Q: A tryptophan in a loop marks this site on the probable GTP-binding protein EngB, from unclassified Flavobacteriales.

The target sequence is: MKPDFNFEISHFQSSNTVNGCPSKNQPEYAFIGRSNVGKSSLINSILGKKVAFTSSKPGKTQLINHFEVNKKWWLVDLPGYGYAKISKQKRKEIIDRADNYFQKRGIQLVAVFFLIDIRIKPQKIDLEKMEWLVNNNIYFIRTFTKCDKLSVDKIKKHVESYNRCMKQKNWNKVPETIITSSKNKIGKKEIVQKIEQLNNQYFDFLSKTT

The starting minibinder, 78 residues long, is: MSEEAQMVLDGDLFMVPIVRRLKSEKISAKDRVEEAREDGEVSEEEAEELREELEEEIEELEEKLEKLAEEHRREKRR

Folding the sequences together gives this model.
């Protein structure tokens, strides 16, 4: 009925460090957000497969997970941050691991989908992370999750309020934004279309510089 | 945050962040070459050759950033 994005997951790899991440040079798109923002559900909805899982064991692996899609690009599932059931030192280690990935992954990291639960007011940890991404020259797209929990009018009001908050904190330009619900399969098409657009531009860039 | 820093959010300029990050990596590599010279791991001649090579690469990346900015300005004038 609707167009089906036929995704083959040709490879999966978990890595502790950026040096352990796959060496195959394909454009990649990282997903990050606070714990319980709905990241695994969104990834599974996008891929049409149950491949991402929420860890139920605190202190277990907080890995960088790479899913190769159609032998053409990587979807990267980064560990969630802000998880309250672990030590302050462990929370810092999780943040530092993601930051190190962002800083050292190189040119194949094309964009980040930064996940925000649409029901939640702007959080300091999220605002600081978005500012950090800008300051480190990392292109990202605000990806609001769980829009099925709100009416259309409330969705608009929440996004507008978030934008006002960011502008009051010296954001001259609000980030590009996609609204999603994994439950209602909203936003999947927009994410896939953005990735395909950026893939084309990435490969075009490589052909002109190498 | 400055207006220049926030250019990374412009989808029309998305290659600018990538090129900026690559340039930053080359600048960091220059620092490591100097540390290796100070530690005696490379000679002064080896360090100079590596530094010159990195400086050439940085110049090439700066030229690419300028070309990307020029293309953006031309598209804006249409």
């Amino acid at each position: 009925m609707k167009p089906d994005f036929n995704f083959e997951i040709s490879h999966f790899q978990s890595s502790n460090t950026v040096n352990g991440c796959p060496s195959k040079n394909q454009p990649e798109y990282a997903f990050i957000g606070r714990s319980n923002v709905g990241k695994s559900s969104l990834i599974n909805s996008i891929l049409g497969k149950k491949v991402a899982f929420t860890s139920s064991k605190p202190g277990k692996t907080q890995l960088i997970n790479h899913f190769e899609v159609n032998k053409k690009w990587w979807l990267v599932d980064l560990p969630g941050y802000g998880y309250a059931k672990i030590s302050k030192q462990k929370r810092k280690e999780i943040i530092d691991r993601a930051d190190n990935y962002f800083q050292k992954r190189g040119i194949q990291l094309v964009a980040v989908f930064f996940l925000i639960d649409i029901r939640i007011k702007p959080q300091k940890i999220d605002l600081e992370k978005m500012e950090w991404l800008v300051n480190n020259n990392i292109y990202f797209i605000r990806t609001f999750t769980k829009c099925d929990k709100l009416s259309v009018d409330k969705i608009k009001k929440h996004v507008e309020s978030y934008n006002r908050c960011m502008k009051q904190k010296n954001w001259n330009k609000v980030p590009e934004t996609i609204i999603t619900s994994s439950k209602n399969k909203i936003g999947k098409k927009e994410i896939v279309q953005k990735i395909e657009q950026l893939n084309n531009q990435y490969f075009d860039f490589l052909s002109k510089t190498t | 945050m400055s207006e220049e820093a926030q250019m990374v959010l412009d989808g029309d300029l998305f290659m600018v962040p990538i090129v900026r990050r690559l340039k930053s990596e080359k600048i960091s590599a220059k620092d490591r070459v100097e540390e290796a010279r100070e530690d005696g791991e490379v000679s002064e001649e080896e360090a100079e050759e590596l530094r010159e090579e990195l400086e050439e690469e940085i110049e090439e990346l700066e030229e690419k950033l300028e070309k990307l900015a020029e293309e953006h300005r031309r598209e804006k004038r249409r």

How do they meet?

A: That tryptophan, target W171, lies against binder M1, Q6 and L9. The binder's second helix rests on target residues including I107, N137, Y139 and F205. All structures and outcomes here are computed predictions, with no experimental test behind them. Each binder mutant is compared with the parent, the best design so far.

Q: How does Q6D/I18L compare with the starting design?

A: It probably does better, and becomes the parent. In helix 1, the shorter D6 gives up glutamine's hydrogen bonds to the target backbone at N170, N172 and K173. Binder M1 gains backbone hydrogen bonds with target N170 and N172, which may compensate. In helix 2, L18 stays against target I107 but leaves F205.

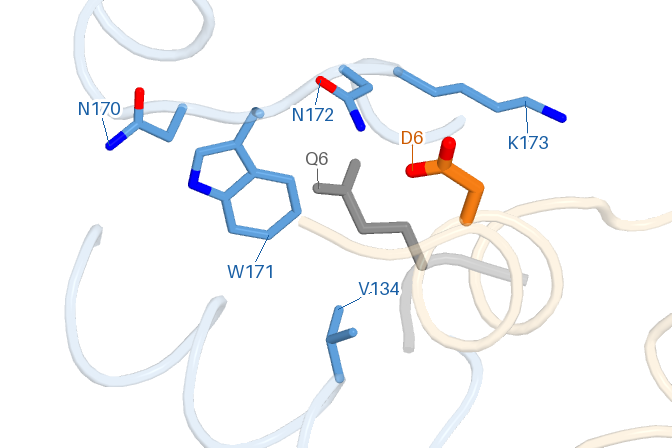
Q6D beside target N170, W171, N172 and K173, with the old side chain gray, the new one orange and target residues blue. In every panel, a dashed line is a polar contact in that particular model; only those that persist from model to model count as bonds in the text.

Q: True or false: M15F/R21T would boost affinity.

A: False; predicted affinity falls sharply. In the parent, M15 contacts target F205, and R21 hydrogen-bonds to the target backbone at L109 and N137. The mutant cannot be placed reliably. Threonine is presumably too short for arginine's bonds, but either substitution could be responsible.

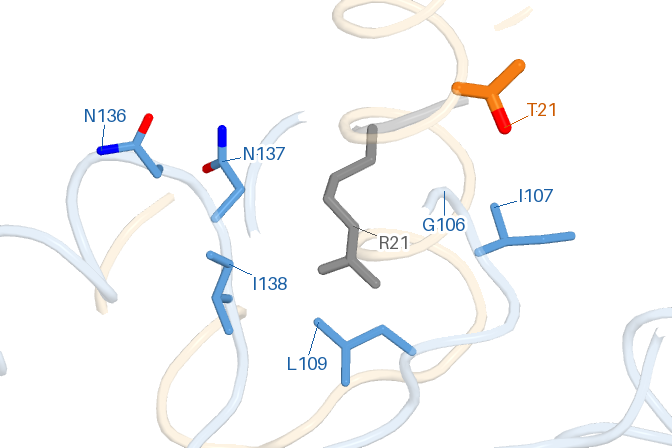
R21T near target G106, L109 and N137.

Q: Does E4V/G11P/P17G still hold the target as well?

A: Yes, it is predicted to hold even better, and is the new parent. In the loop between helices 1 and 2, P11 settles against target E176, which glycine only grazed. Proline may also stiffen that loop. V4 brushes target N137, while G17 loses most of proline's contact there. No single substitution can take the credit.

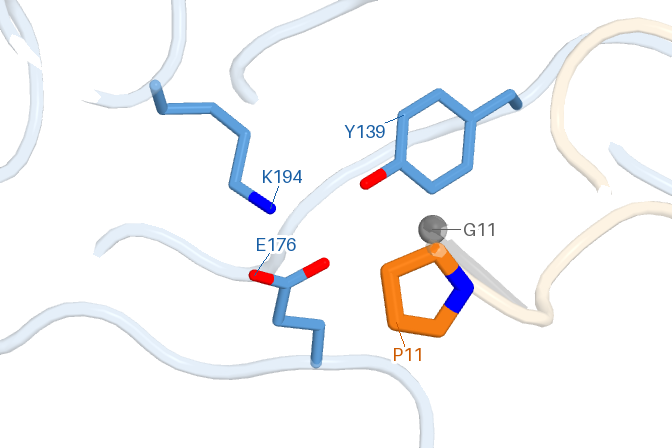
G11P near target Y139, E176 and K194.

Q: How does L18I/H72Y measure up?

A: It probably outperforms the parent and is carried forward. I18 keeps target I107 but lacks the contacts with Y202 and F205 that L18 makes in this parent. Position 72, in helix 3, has no lasting target contact with either side chain. The contacts do not explain the gain.

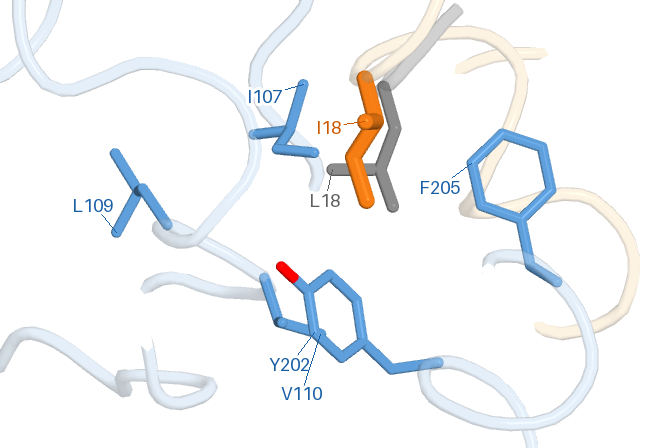
L18I near target I107, Y202 and F205.

Q: Would V19I/R21H raise affinity?

A: No, computed affinity drops a long way. I19 meets target F205 just as valine does. H21, however, merely leans on target G106, whereas arginine hydrogen-bonds to the backbone of G106, L109 and N137. Arginine's long reach and spread of hydrogen-bond donors suit backbone carbonyls, so its loss is the likelier cause.

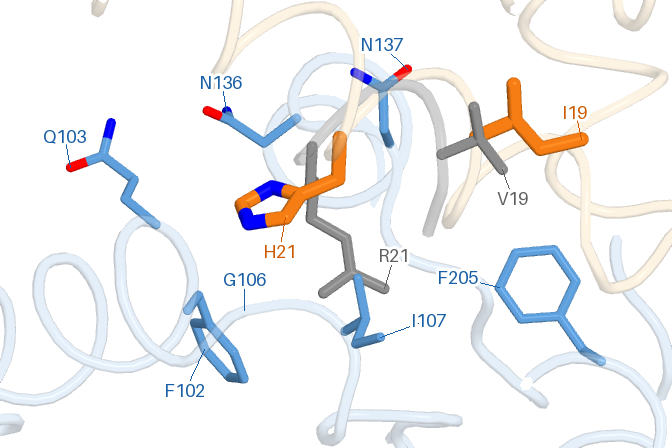
V19I/R21H near target G106, N137 and F205.

Q: Does L9Y/K64D keep the parent's grip?

A: No, it is expected to hold far less well. The parent's L9 nestles among target V134, Y139, F140, W171 and P175, and K64 in helix 3 lies against target F205. No dependable bound structure emerges for the mutant. Tyrosine may crowd the pocket, and aspartate may be a poor neighbor for a nonpolar ring.

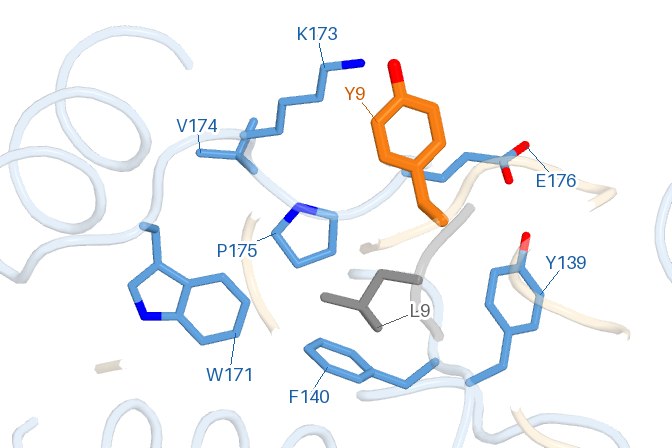
L9Y near target Y139, F140, W171 and P175.

Q: How does M7T/R21Q/E25R fare against the parent?

A: It probably does far worse, and its position on the target is uncertain. In the parent, M7 makes no steady contact and E25 only skims target K104 and G106. Suspicion therefore falls on the loss of R21 and its backbone bonds, although an arginine at 25 might also be repelled by target K104.

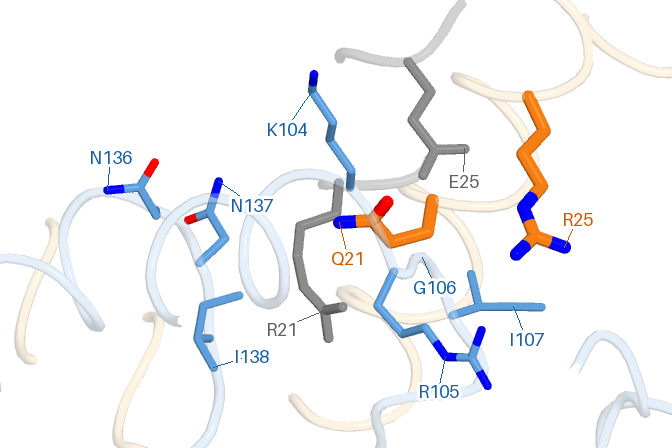
R21Q/E25R near target K104, R105, G106 and N137.

Q: True or false: P11Y/E25W would strengthen binding.

A: False; modelled binding is much weaker. Y11 loses proline's packing against target Y139 and E176, and W25 scarcely reaches target K104. Binder M1 also loses its packing against target N170. Neither new ring finds a surface to cover, and the loop may miss proline's rigidity.

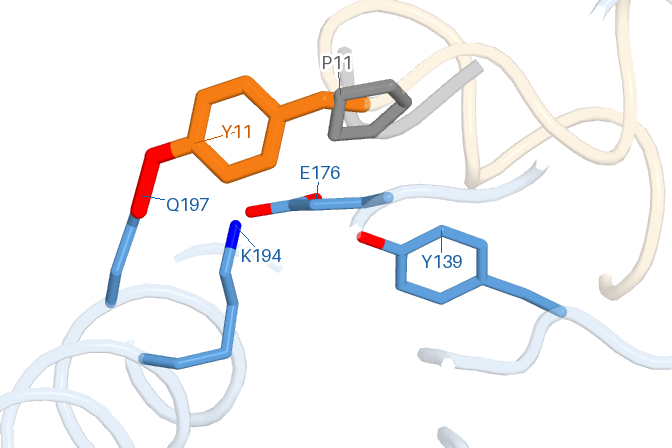
P11Y near target Y139, E176 and K194.

Q: Does F14M/I18Y hold on as well as before?

A: No, its predicted hold is weaker. Binder F14, in helix 2, sits among target V110, Y139, L198, Q201 and Y202, and methionine loses the tyrosines from that set. Y18 adds target V110, Y202 and F205 to its contact with I107. Either that fails to repay the lost aromatic packing, or tyrosine brings a cost of its own.

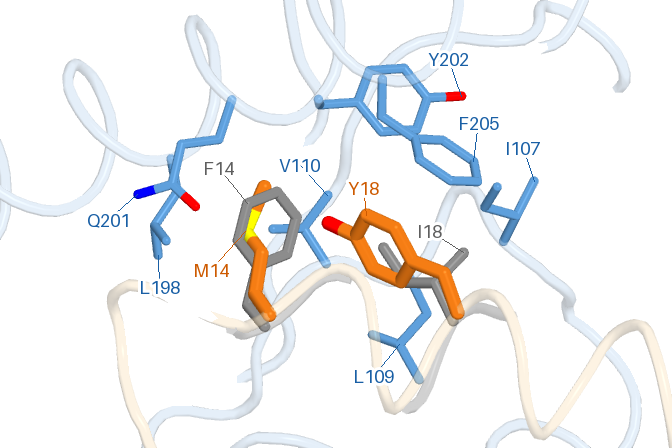
F14M/I18Y near target I107, V110, L198, Y202 and F205.

Q: Where does D6E/R21K/L22F stand relative to the parent?

A: Probably far behind it. E6 still hydrogen-bonds to target N172, and F22 still covers target I107. K21 touches target N137 but makes none of arginine's backbone bonds, suggesting that positive charge alone is insufficient here. Binder M1 also loses packing against target V134 and N170, so the damage may be shared.

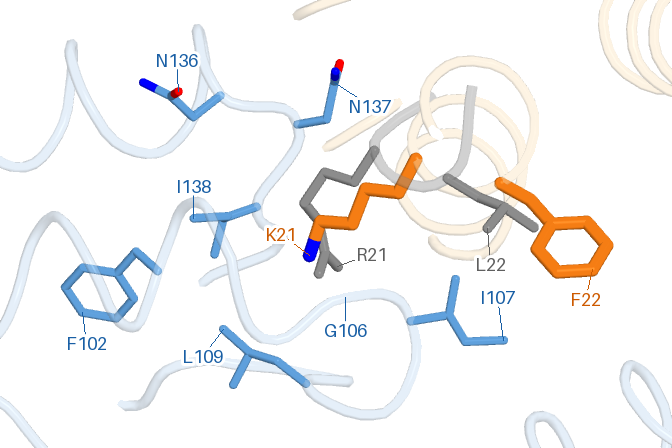
R21K/L22F near target G106, I107, L109 and N137.

Q: Would P11G/R21Y/E25R increase affinity?

A: No, affinity is predicted to fall. G11 gives up proline's packing, Y21 trades the backbone bonds for a glancing contact with target I107, and R25 finds no steady partner. The binder shifts, drawing its F14 away from target V110, Y139 and L198. New contacts from binder V8, L9 and L13 may soften the loss.

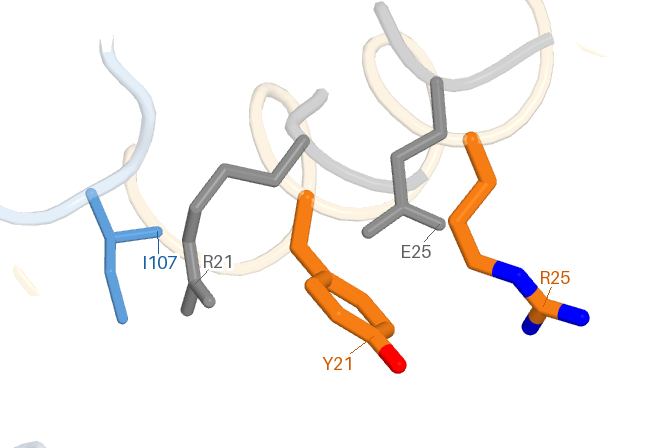
R21Y/E25R near target I107, with the old binder laid onto the new pose.

Q: Does I18L/V19A/K64L hold the target as firmly?

A: Yes, and more firmly in the prediction, so it becomes the parent. L18 reaches target F205 as well as I107. The smaller A19 keeps its contact with F205, while L64 largely withdraws from it. Binder L22 now joins in against that ring, and binder E25 hydrogen-bonds to the target backbone at I107. Together, the substitutions may let helix 2 seat more snugly.

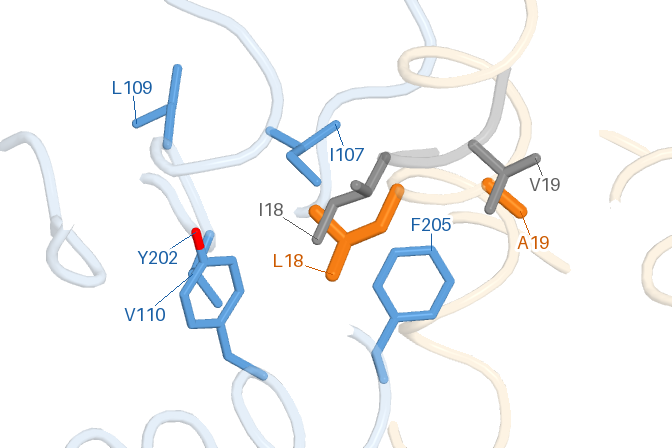
I18L/V19A near target I107, Y202 and F205.

Q: How does L9F/F14L/R21K compare with this parent?

A: It probably falls far short, and yields no trustworthy bound arrangement. It alters L9 beside target W171, F14 against target V110 and Y139, and R21 at the target backbone. Each substitution preserves hydrophobicity or charge, so shape and hydrogen-bond geometry seem to matter, though their effects cannot be separated.

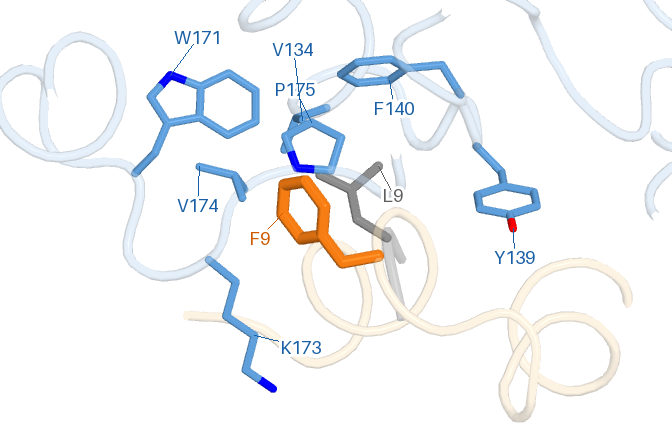
L9F near target V134, Y139, F140, W171 and P175.

Q: True or false: L9F/M15R would improve affinity.

A: False; expected affinity is much lower. F9 retains target V134 and W171 but loses Y139, F140 and P175, as though the ring cannot fit where leucine does. Binder M1 loses its contacts with target N170 and W171. Meanwhile, the charged R15 hardly meets target F205, where methionine offers a nonpolar surface.

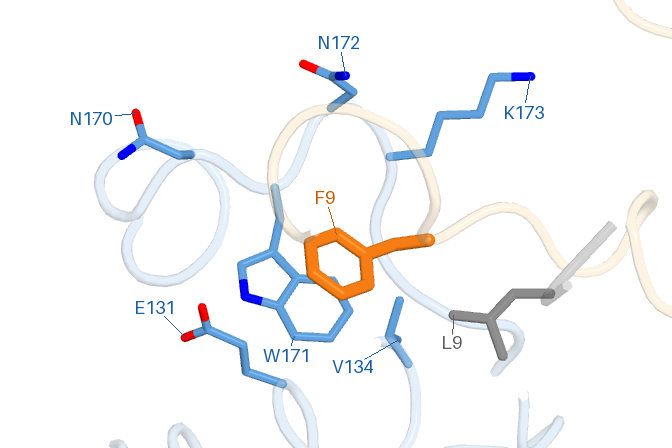
L9F near target V134, N170 and W171, with the old binder laid onto the new pose.

Q: Does D6N/L9A still hold on as well?

A: Yes, about as well by prediction, and the parent stays. A9 retains only target W171 from leucine's pocket. N6 hydrogen-bonds to the target backbone at N170 and N172, while binder M1 loses its bonds to those residues. Binder D12 gains a salt bridge to target K173, and binder Y72 a hydrogen bond to target N172. These polar gains may offset the lost packing.

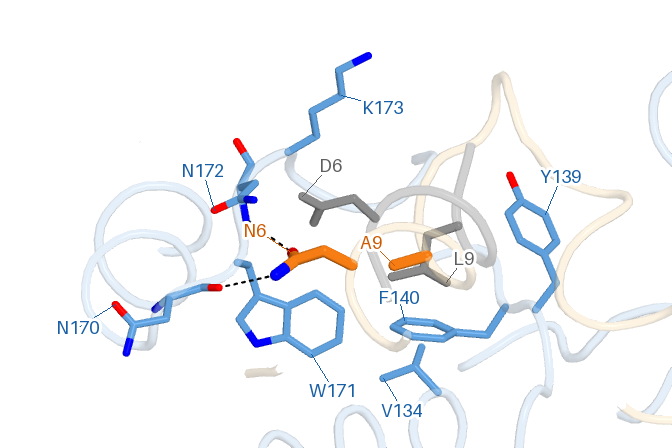
D6N/L9A near target V134, N170, W171 and N172.

Q: Which design comes out best overall?

A: The one carrying E4V/Q6D/G11P/P17G/I18L/V19A/K64L/H72Y relative to the start. It is predicted to be far better than the starting design, with a confidently modelled interface.

Its sequence is: MSEVADMVLDPDLFMVGLARRLKSEKISAKDRVEEAREDGEVSEEEAEELREELEEEIEELEELLEKLAEEYRREKRR

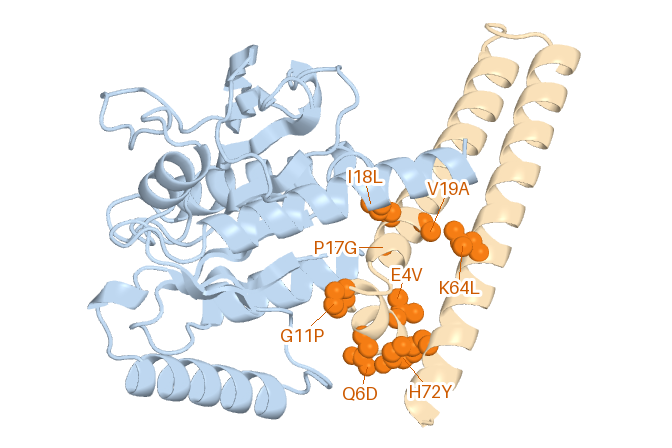
The whole final complex, with the target pale blue, the binder pale orange and side chains that differ from the start as orange spheres.

Q: What does this target want from a binder?

A: The predictions favor arginine at binder position 21, bonding to the target backbone at G106, L109 and N137. Every mutant replacing it does worse, though each also carries other substitutions. They favor leucine at 9 in the pocket by target W171, phenylalanine at 14 against target V110 and Y139, and proline at 11 beside target E176. Alanine at 9 is tolerated alongside D6N.

Over target I107 and F205, they favor nonpolar side chains of modest size: binder M15, A19, L22, and leucine or isoleucine at 18. A short polar residue at 6 suits target N172. They argue against aromatic rings at 9 and against even lysine at 21 and, more tentatively, against arginine at 15 or aspartate at 64 beside target F205.